A lysine in a loop of the target, a Cro/Cl family transcriptional regulator, was held by both its side chain and its backbone in the model of the starting complex. Aspartates from a 94-residue minibinder paired with its charge, while a binder tyrosine hydrogen-bonded to its main chain.

Target sequence: MLTKLKELNQSEIARQLGVKPQAVQQWFKTKVPAERCPEIEKFTEGKVTCEELRPDVDWAVLRNSGK

Starting binder sequence: PNNSSSAELREADRQIARINDLIAQVRRMRRAGADPYVTMDVLEEAREVIFDLLSLADRTNNEAAIRTGKRLYDEVDPLVIETLQAQAVRAANQ

Predicted complex (target, then binder):
């Protein structure tokens, strides 16, 4: 799950998302914030997906919430 | 036992109180139908303070504060998901 994200440099994750490096460190001890998952999927060009980052979240529902 | 000083224990307590205040604010905002983008800003602040708490608790081996911070994160997480759903509904209606 987070293994693919761990392969990325934490400083680079922080830079790409505009967040503090300490926040990224805490994600590995807790959960990646759900709203950050699409940004991570985007900058990794799909190599790390929302479903991989947060399998507990129903991404299909979120993608279809406007219906 | 933890290695926390009295000042570090008081700081952890202040952070917990602030997190609970922010969570209560979010719940009131949701009941009032507040703008979900504004609601998300408050949730982001709560999460920032939770991570400050967890970082302090880790450095001081304050096991009770670690447990509390993780519980607070678990409380905030469903509020974030609900707020994302509200944002998606609002975006679809524009």
């Amino acid at each position: 799950m987070l293994t693919k994200l761990k392969e990325l440099n934490q400083s680079e994750i922080a830079r790409q998302l505009g967040v503090k490096p300490q926040a990224v460190q805490q994600w590995f001890k807790t959960k990646v914030p759900a709203e950050r998952c699409p940004e991570i999927e985007k900058f990794t060009e799909g190599k790390v997906t929302c479903e991989e980052l947060r399998p507990d979240v129903d991404w299909a529902v979120l993608r279809n919430s406007g219906k | 036992p933890n290695n926390s000083s009295s000042a570090e224990l008081r700081e952890a307590d202040r952070q917990i109180a602030r997190i609970n205040d922010l969570i209560a604010q979010v719940r009131r905002m949701r009941r009032a139908g507040a703008d979900p983008y504004v609601t998300m800003d408050v949730l982001e602040e709560a999460r920032e303070v939770i991570f400050d708490l967890l970082s302090l608790a880790d450095r001081t081996n304050n096991e009770a504060a670690i447990r509390t911070g993780k519980r607070l994160y678990d409380e905030v997480d469903p509020l974030v998901i609900e707020t994302l759903q509200a944002q998606a509904v609002r975006a679809a209606n524009q």

All structures and outcomes described here were computed, and no affinity was measured. The binder's third helix met that lysine, K31, and continued past target V57 and L62. Its second helix laid F51 against target A23, Q26 and W27, between salt bridges to target K20 and K29. Each trial made replacements in the working design, the best binder up to that point, and was judged against it.

In trial 1, D58Y/V89H was predicted to be tolerated, leaving the ranking about level. Tyrosine exchanged the second helix's salt bridge to target K29 for packing against the same lysine, which may have compensated. On the third helix, histidine gave up valine's contact with target S65. The starting binder remained the working design.

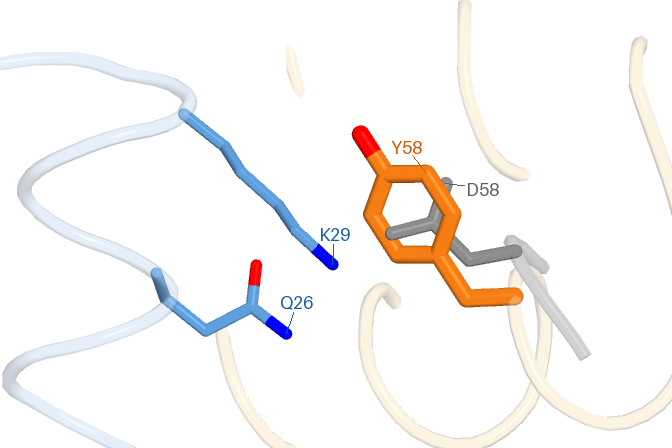
D58Y is shown near target Q26 and K29, with the old side chain gray, the new one orange and target residues blue. Dashes in these pictures mark polar contacts in a single prediction; some don't hold up in repeat predictions, and the text doesn't count them.

Trial 2, L54V/S55R, scored below the working design and was set aside. On the second helix, S55 had hydrogen-bonded to target Q26, which arginine only grazed, while position 54 made marginal contact with either side chain. The lost hydrogen bond may have contributed, but neither replacement was tested alone.

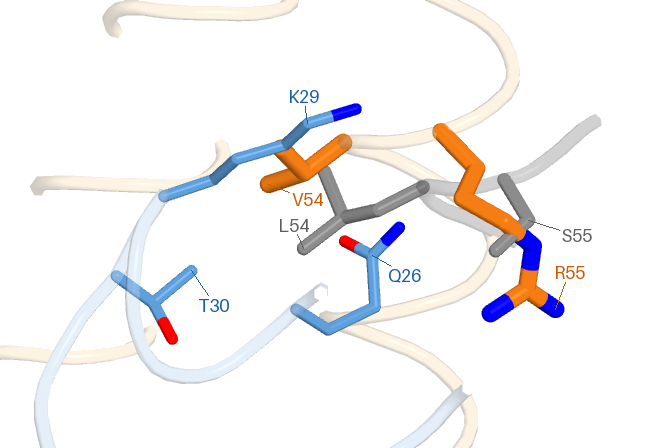
L54V/S55R is shown with target Q26, K29 and T30.

F51I/I81L brought a predicted gain in trial 3 and became the working design. Isoleucine at 51 still lay against target A23 and Q26, but touched Q22 in place of W27, and leucine at 81 preserved the contact with target V57. Elsewhere, binder M40 met target E35, binder D58 hydrogen-bonded to target Q26, and one like-charge pairing gave way to another. The benefit may have come from this wider adjustment.

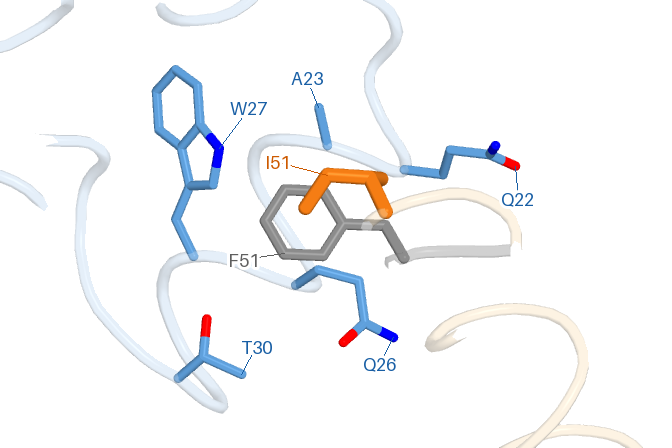
F51I is shown among target Q22, A23, Q26 and W27.

In trial 4, K70G/Y73L underperformed in silico and was dropped. Glycine removed the third-helix side chain that had rested on target T30, and it generally makes helices less stable. Leucine at 73 reached T30 but lost tyrosine's packing and backbone hydrogen bond with target K31. Either change could have loosened the hold on this loop.

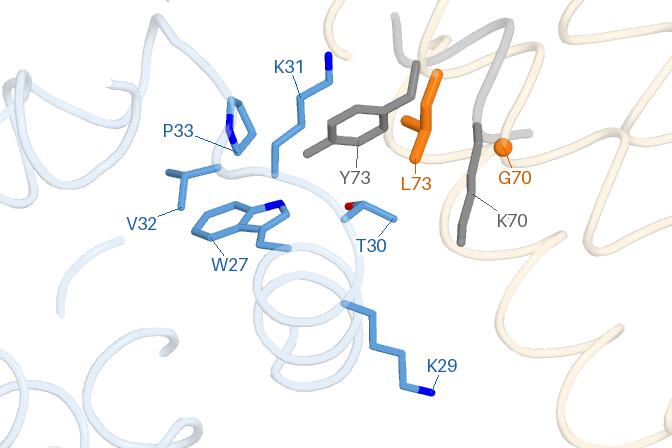
K70G/Y73L is shown beside target T30, K31 and V32.

Trial 5 introduced D58S/D74I, with a large predicted loss. The aspartates had formed salt bridges from separate helices, D58 to target K29 and D74 to target K31, and D58 had also hydrogen-bonded to target Q26. Neither new side chain kept a consistent contact, suggesting that leaving both lysines without these partners was costly. Both aspartates were retained.

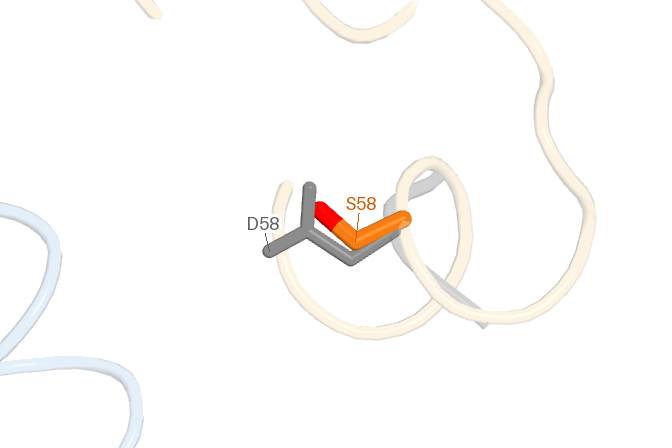
D58S is shown with the earlier binder superimposed on the variant's pose.

Y73H/V89S, in trial 6, was predicted to be damaging and was not kept. Histidine preserved tyrosine's interactions with target K31 and added a hydrogen bond to T30, so its contacts did not explain the result. Serine at 89 and binder Q85 both lost touch with target S65, and binder M40 left target E35, which together may have mattered.

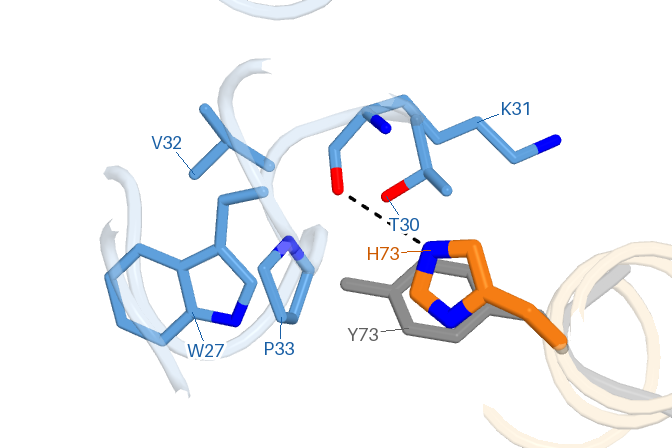
Y73H is shown near target T30, K31 and P33.

In trial 7, R47E/L81I outperformed the working design in silico and replaced it. Glutamate on the second helix still lay against target P33, but turned a salt bridge with target E35 into a like-charge pairing. It also removed arginine's proximity to target R54, and relief of that repulsion may have helped. Isoleucine at 81 met target V57 as leucine had. The contacts gave no clear explanation for the gain.

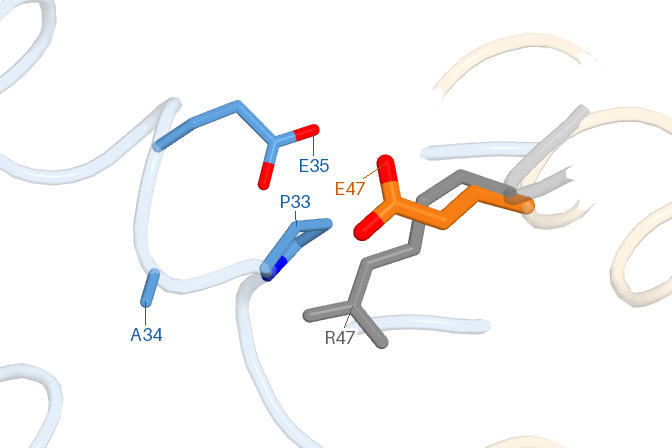
R47E is shown with target P33, A34 and E35.

Trial 8, D52L/I81Q, scored far below the working design and was rejected. D52 had hydrogen-bonded to target Q22, and I81 had covered target V57. The variant could not be placed reliably on the target, so its contacts were unknown. Removing a polar partner from glutamine and a hydrophobic partner from valine plausibly mismatched both sites.

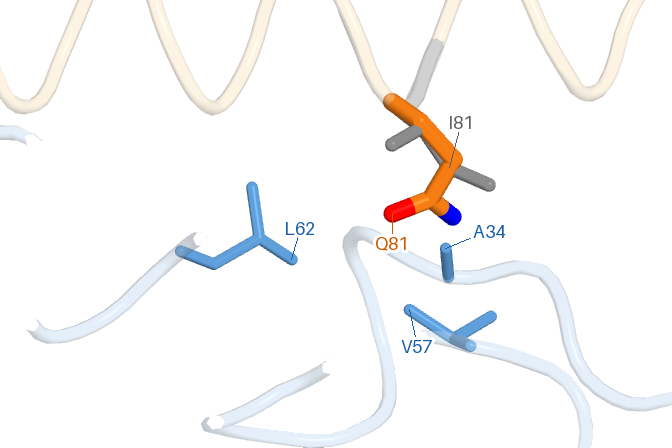
I81Q is shown near target A34, V57 and L62, with the variant superimposed on the earlier design's pose.

I81L/Q85I made little predicted difference in trial 9, and the working design stood. On the third helix, position 81 still met target V57 and position 85 still met target L62. These nonpolar partners apparently accepted some variation in side-chain shape.

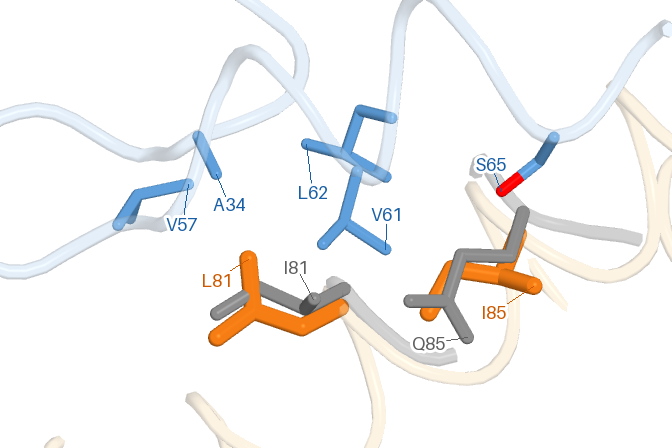
I81L/Q85I is shown beside target V57, V61 and L62.

In trial 10, D58R/A92I produced a predicted loss and was discarded. Arginine kept the hydrogen bond to target Q26 and lay along target K29, but put a positive charge where a negative one had complemented the lysine. Near the binder's C terminus, isoleucine gained packing against target S65, apparently without enough benefit to compensate.

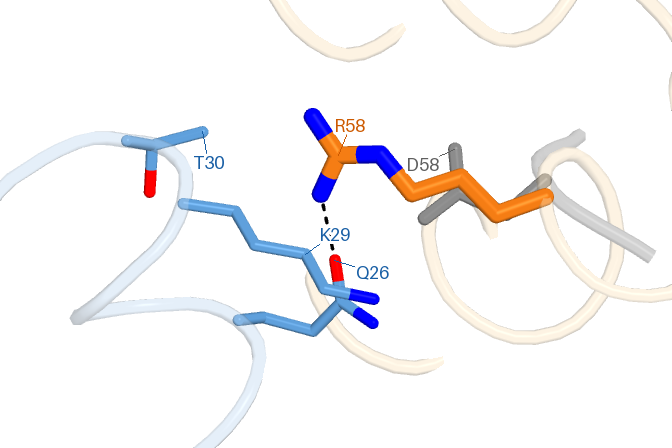
D58R is shown with target Q26, K29 and T30.

Trial 11 tested D58T/V80Y, which was predicted to be severely damaging. Threonine, like serine before it, lost the links to target Q26 and K29. On the third helix, tyrosine added target P33 to valine's contact with E35. Binder E47 gained a salt bridge to target R36, while binder D52 lost its hydrogen bond to target Q22. Both the missing aspartate and the added bulk were possible causes, and neither replacement was kept.

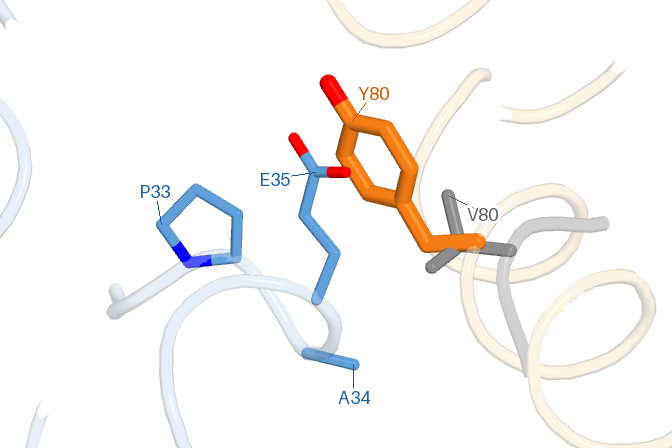
V80Y is shown against target P33, A34 and E35.

S55Q/L84M scored about level with the working design in trial 12 and was not adopted. Glutamine reached farther than serine, hydrogen-bonding to the backbone of target Q22, and methionine added target W59 to leucine's contacts with A34, E35 and L62. Binder I51 and D52 lost their own contacts with Q22, however, so the changes may have cancelled.

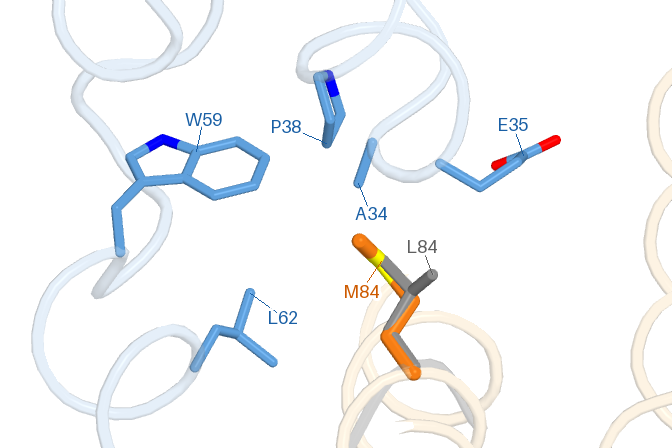
L84M is shown among target A34, E35, W59 and L62.

In trial 13, E47P/L54F underperformed by a wide margin in silico and was dropped. Proline still touched target P33, and phenylalanine added target T30 to leucine's contact with Q26, although binder I51 and D52 again parted from target Q22. Proline cannot donate a backbone hydrogen bond, so strain in the second helix was a plausible cause.

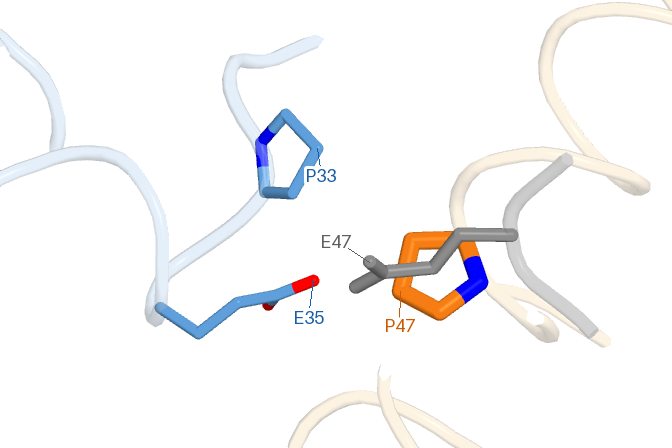
E47P is shown near target P33 and E35.

Trial 14, I51F/S55T, was predicted to be advantageous and gave the new working design. Phenylalanine left target Q22 but spread across A23, Q26, W27 and P33, while threonine settled against Q22, which serine had only brushed. Binder E48 and D52 also gained salt bridges to target K20. Because phenylalanine had been removed during the gain in trial 3, its value may have depended on its neighbours.

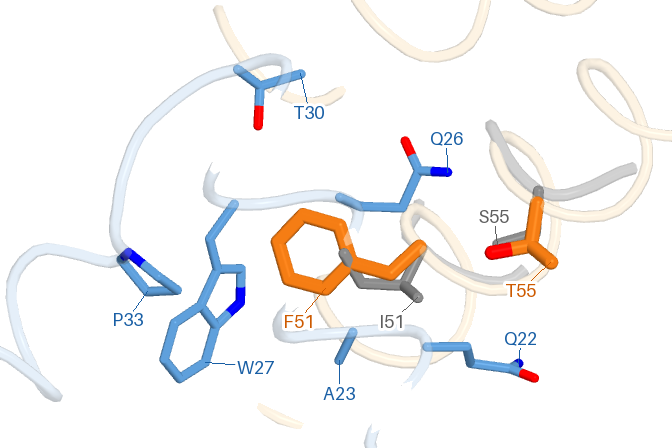
I51F/S55T is shown with target Q22, A23, Q26, W27 and P33.

Y73N/A88G scored below the working design in trial 15 and was set aside. The shorter asparagine hardly reached target T30 and K31 and lost the backbone hydrogen bond. Position 88 had little target contact before or after, although glycine may have made the third helix more flexible.

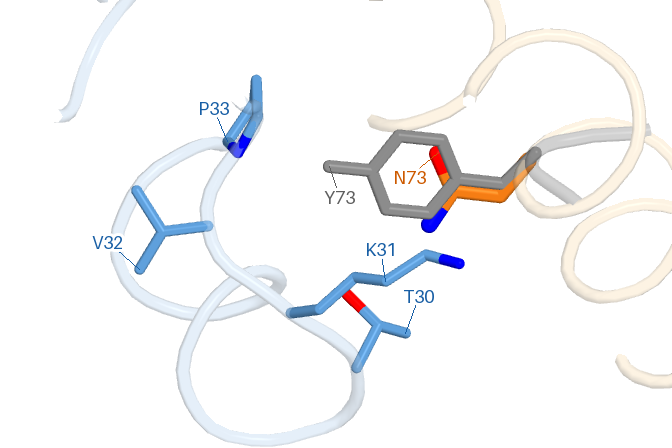
Y73N is shown beside target T30, K31, V32 and P33.

In trial 16, E48N/L84F led to a predicted loss and was not carried forward. Neutral asparagine gave up the salt bridge to target K20. Phenylalanine kept contact with target E35 and L62 but exchanged A34 for P38, perhaps fitting less readily than leucine or methionine. Either replacement could have been responsible.

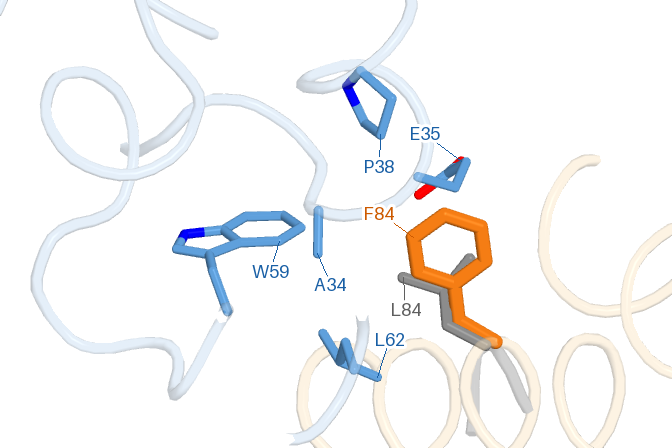
L84F is shown among target A34, E35, P38 and L62.

The best design overall was the one from trial 14, which scored far above the start and had a confidently predicted interface. Positions 51 and 81 had returned to their starting residues, leaving R47E/S55T as the net change.

Final binder sequence: PNNSSSAELREADRQIARINDLIAQVRRMRRAGADPYVTMDVLEEAEEVIFDLLTLADRTNNEAAIRTGKRLYDEVDPLVIETLQAQAVRAANQ

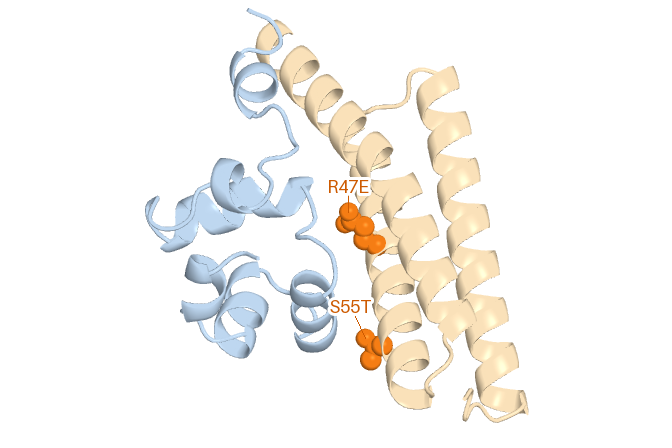
The final complex is shown with the target pale blue, the binder pale orange and the side chains of R47E/S55T as orange spheres.

Taken together, the predictions favored acidic binder side chains facing the target's basic loop residues: E48 and D52 for K20, D58 for K29, D74 and D77 for K31, and D77 also for R54. In the best model, binder F51 covered the patch around target W27, with T55 against target Q22 and E47 against target P33, while binder Y73 held the backbone of target K31. Hydrophobic side chains completed the interface, with isoleucine or leucine at 81 for target V57, and leucine or methionine at 84 for target A34 and L62.

Because replacements came in pairs, the cautions remained inferences. The largest predicted losses accompanied short neutral residues at binder position 58, hydrophobic residues in place of D52 or D74, tyrosine at 80, glutamine at 81, and proline at 47 together with phenylalanine at 54. Every variant that replaced Y73, including those that also put glycine in the third helix, scored lower as well. Extra contacts alone were no guarantee of a predicted gain.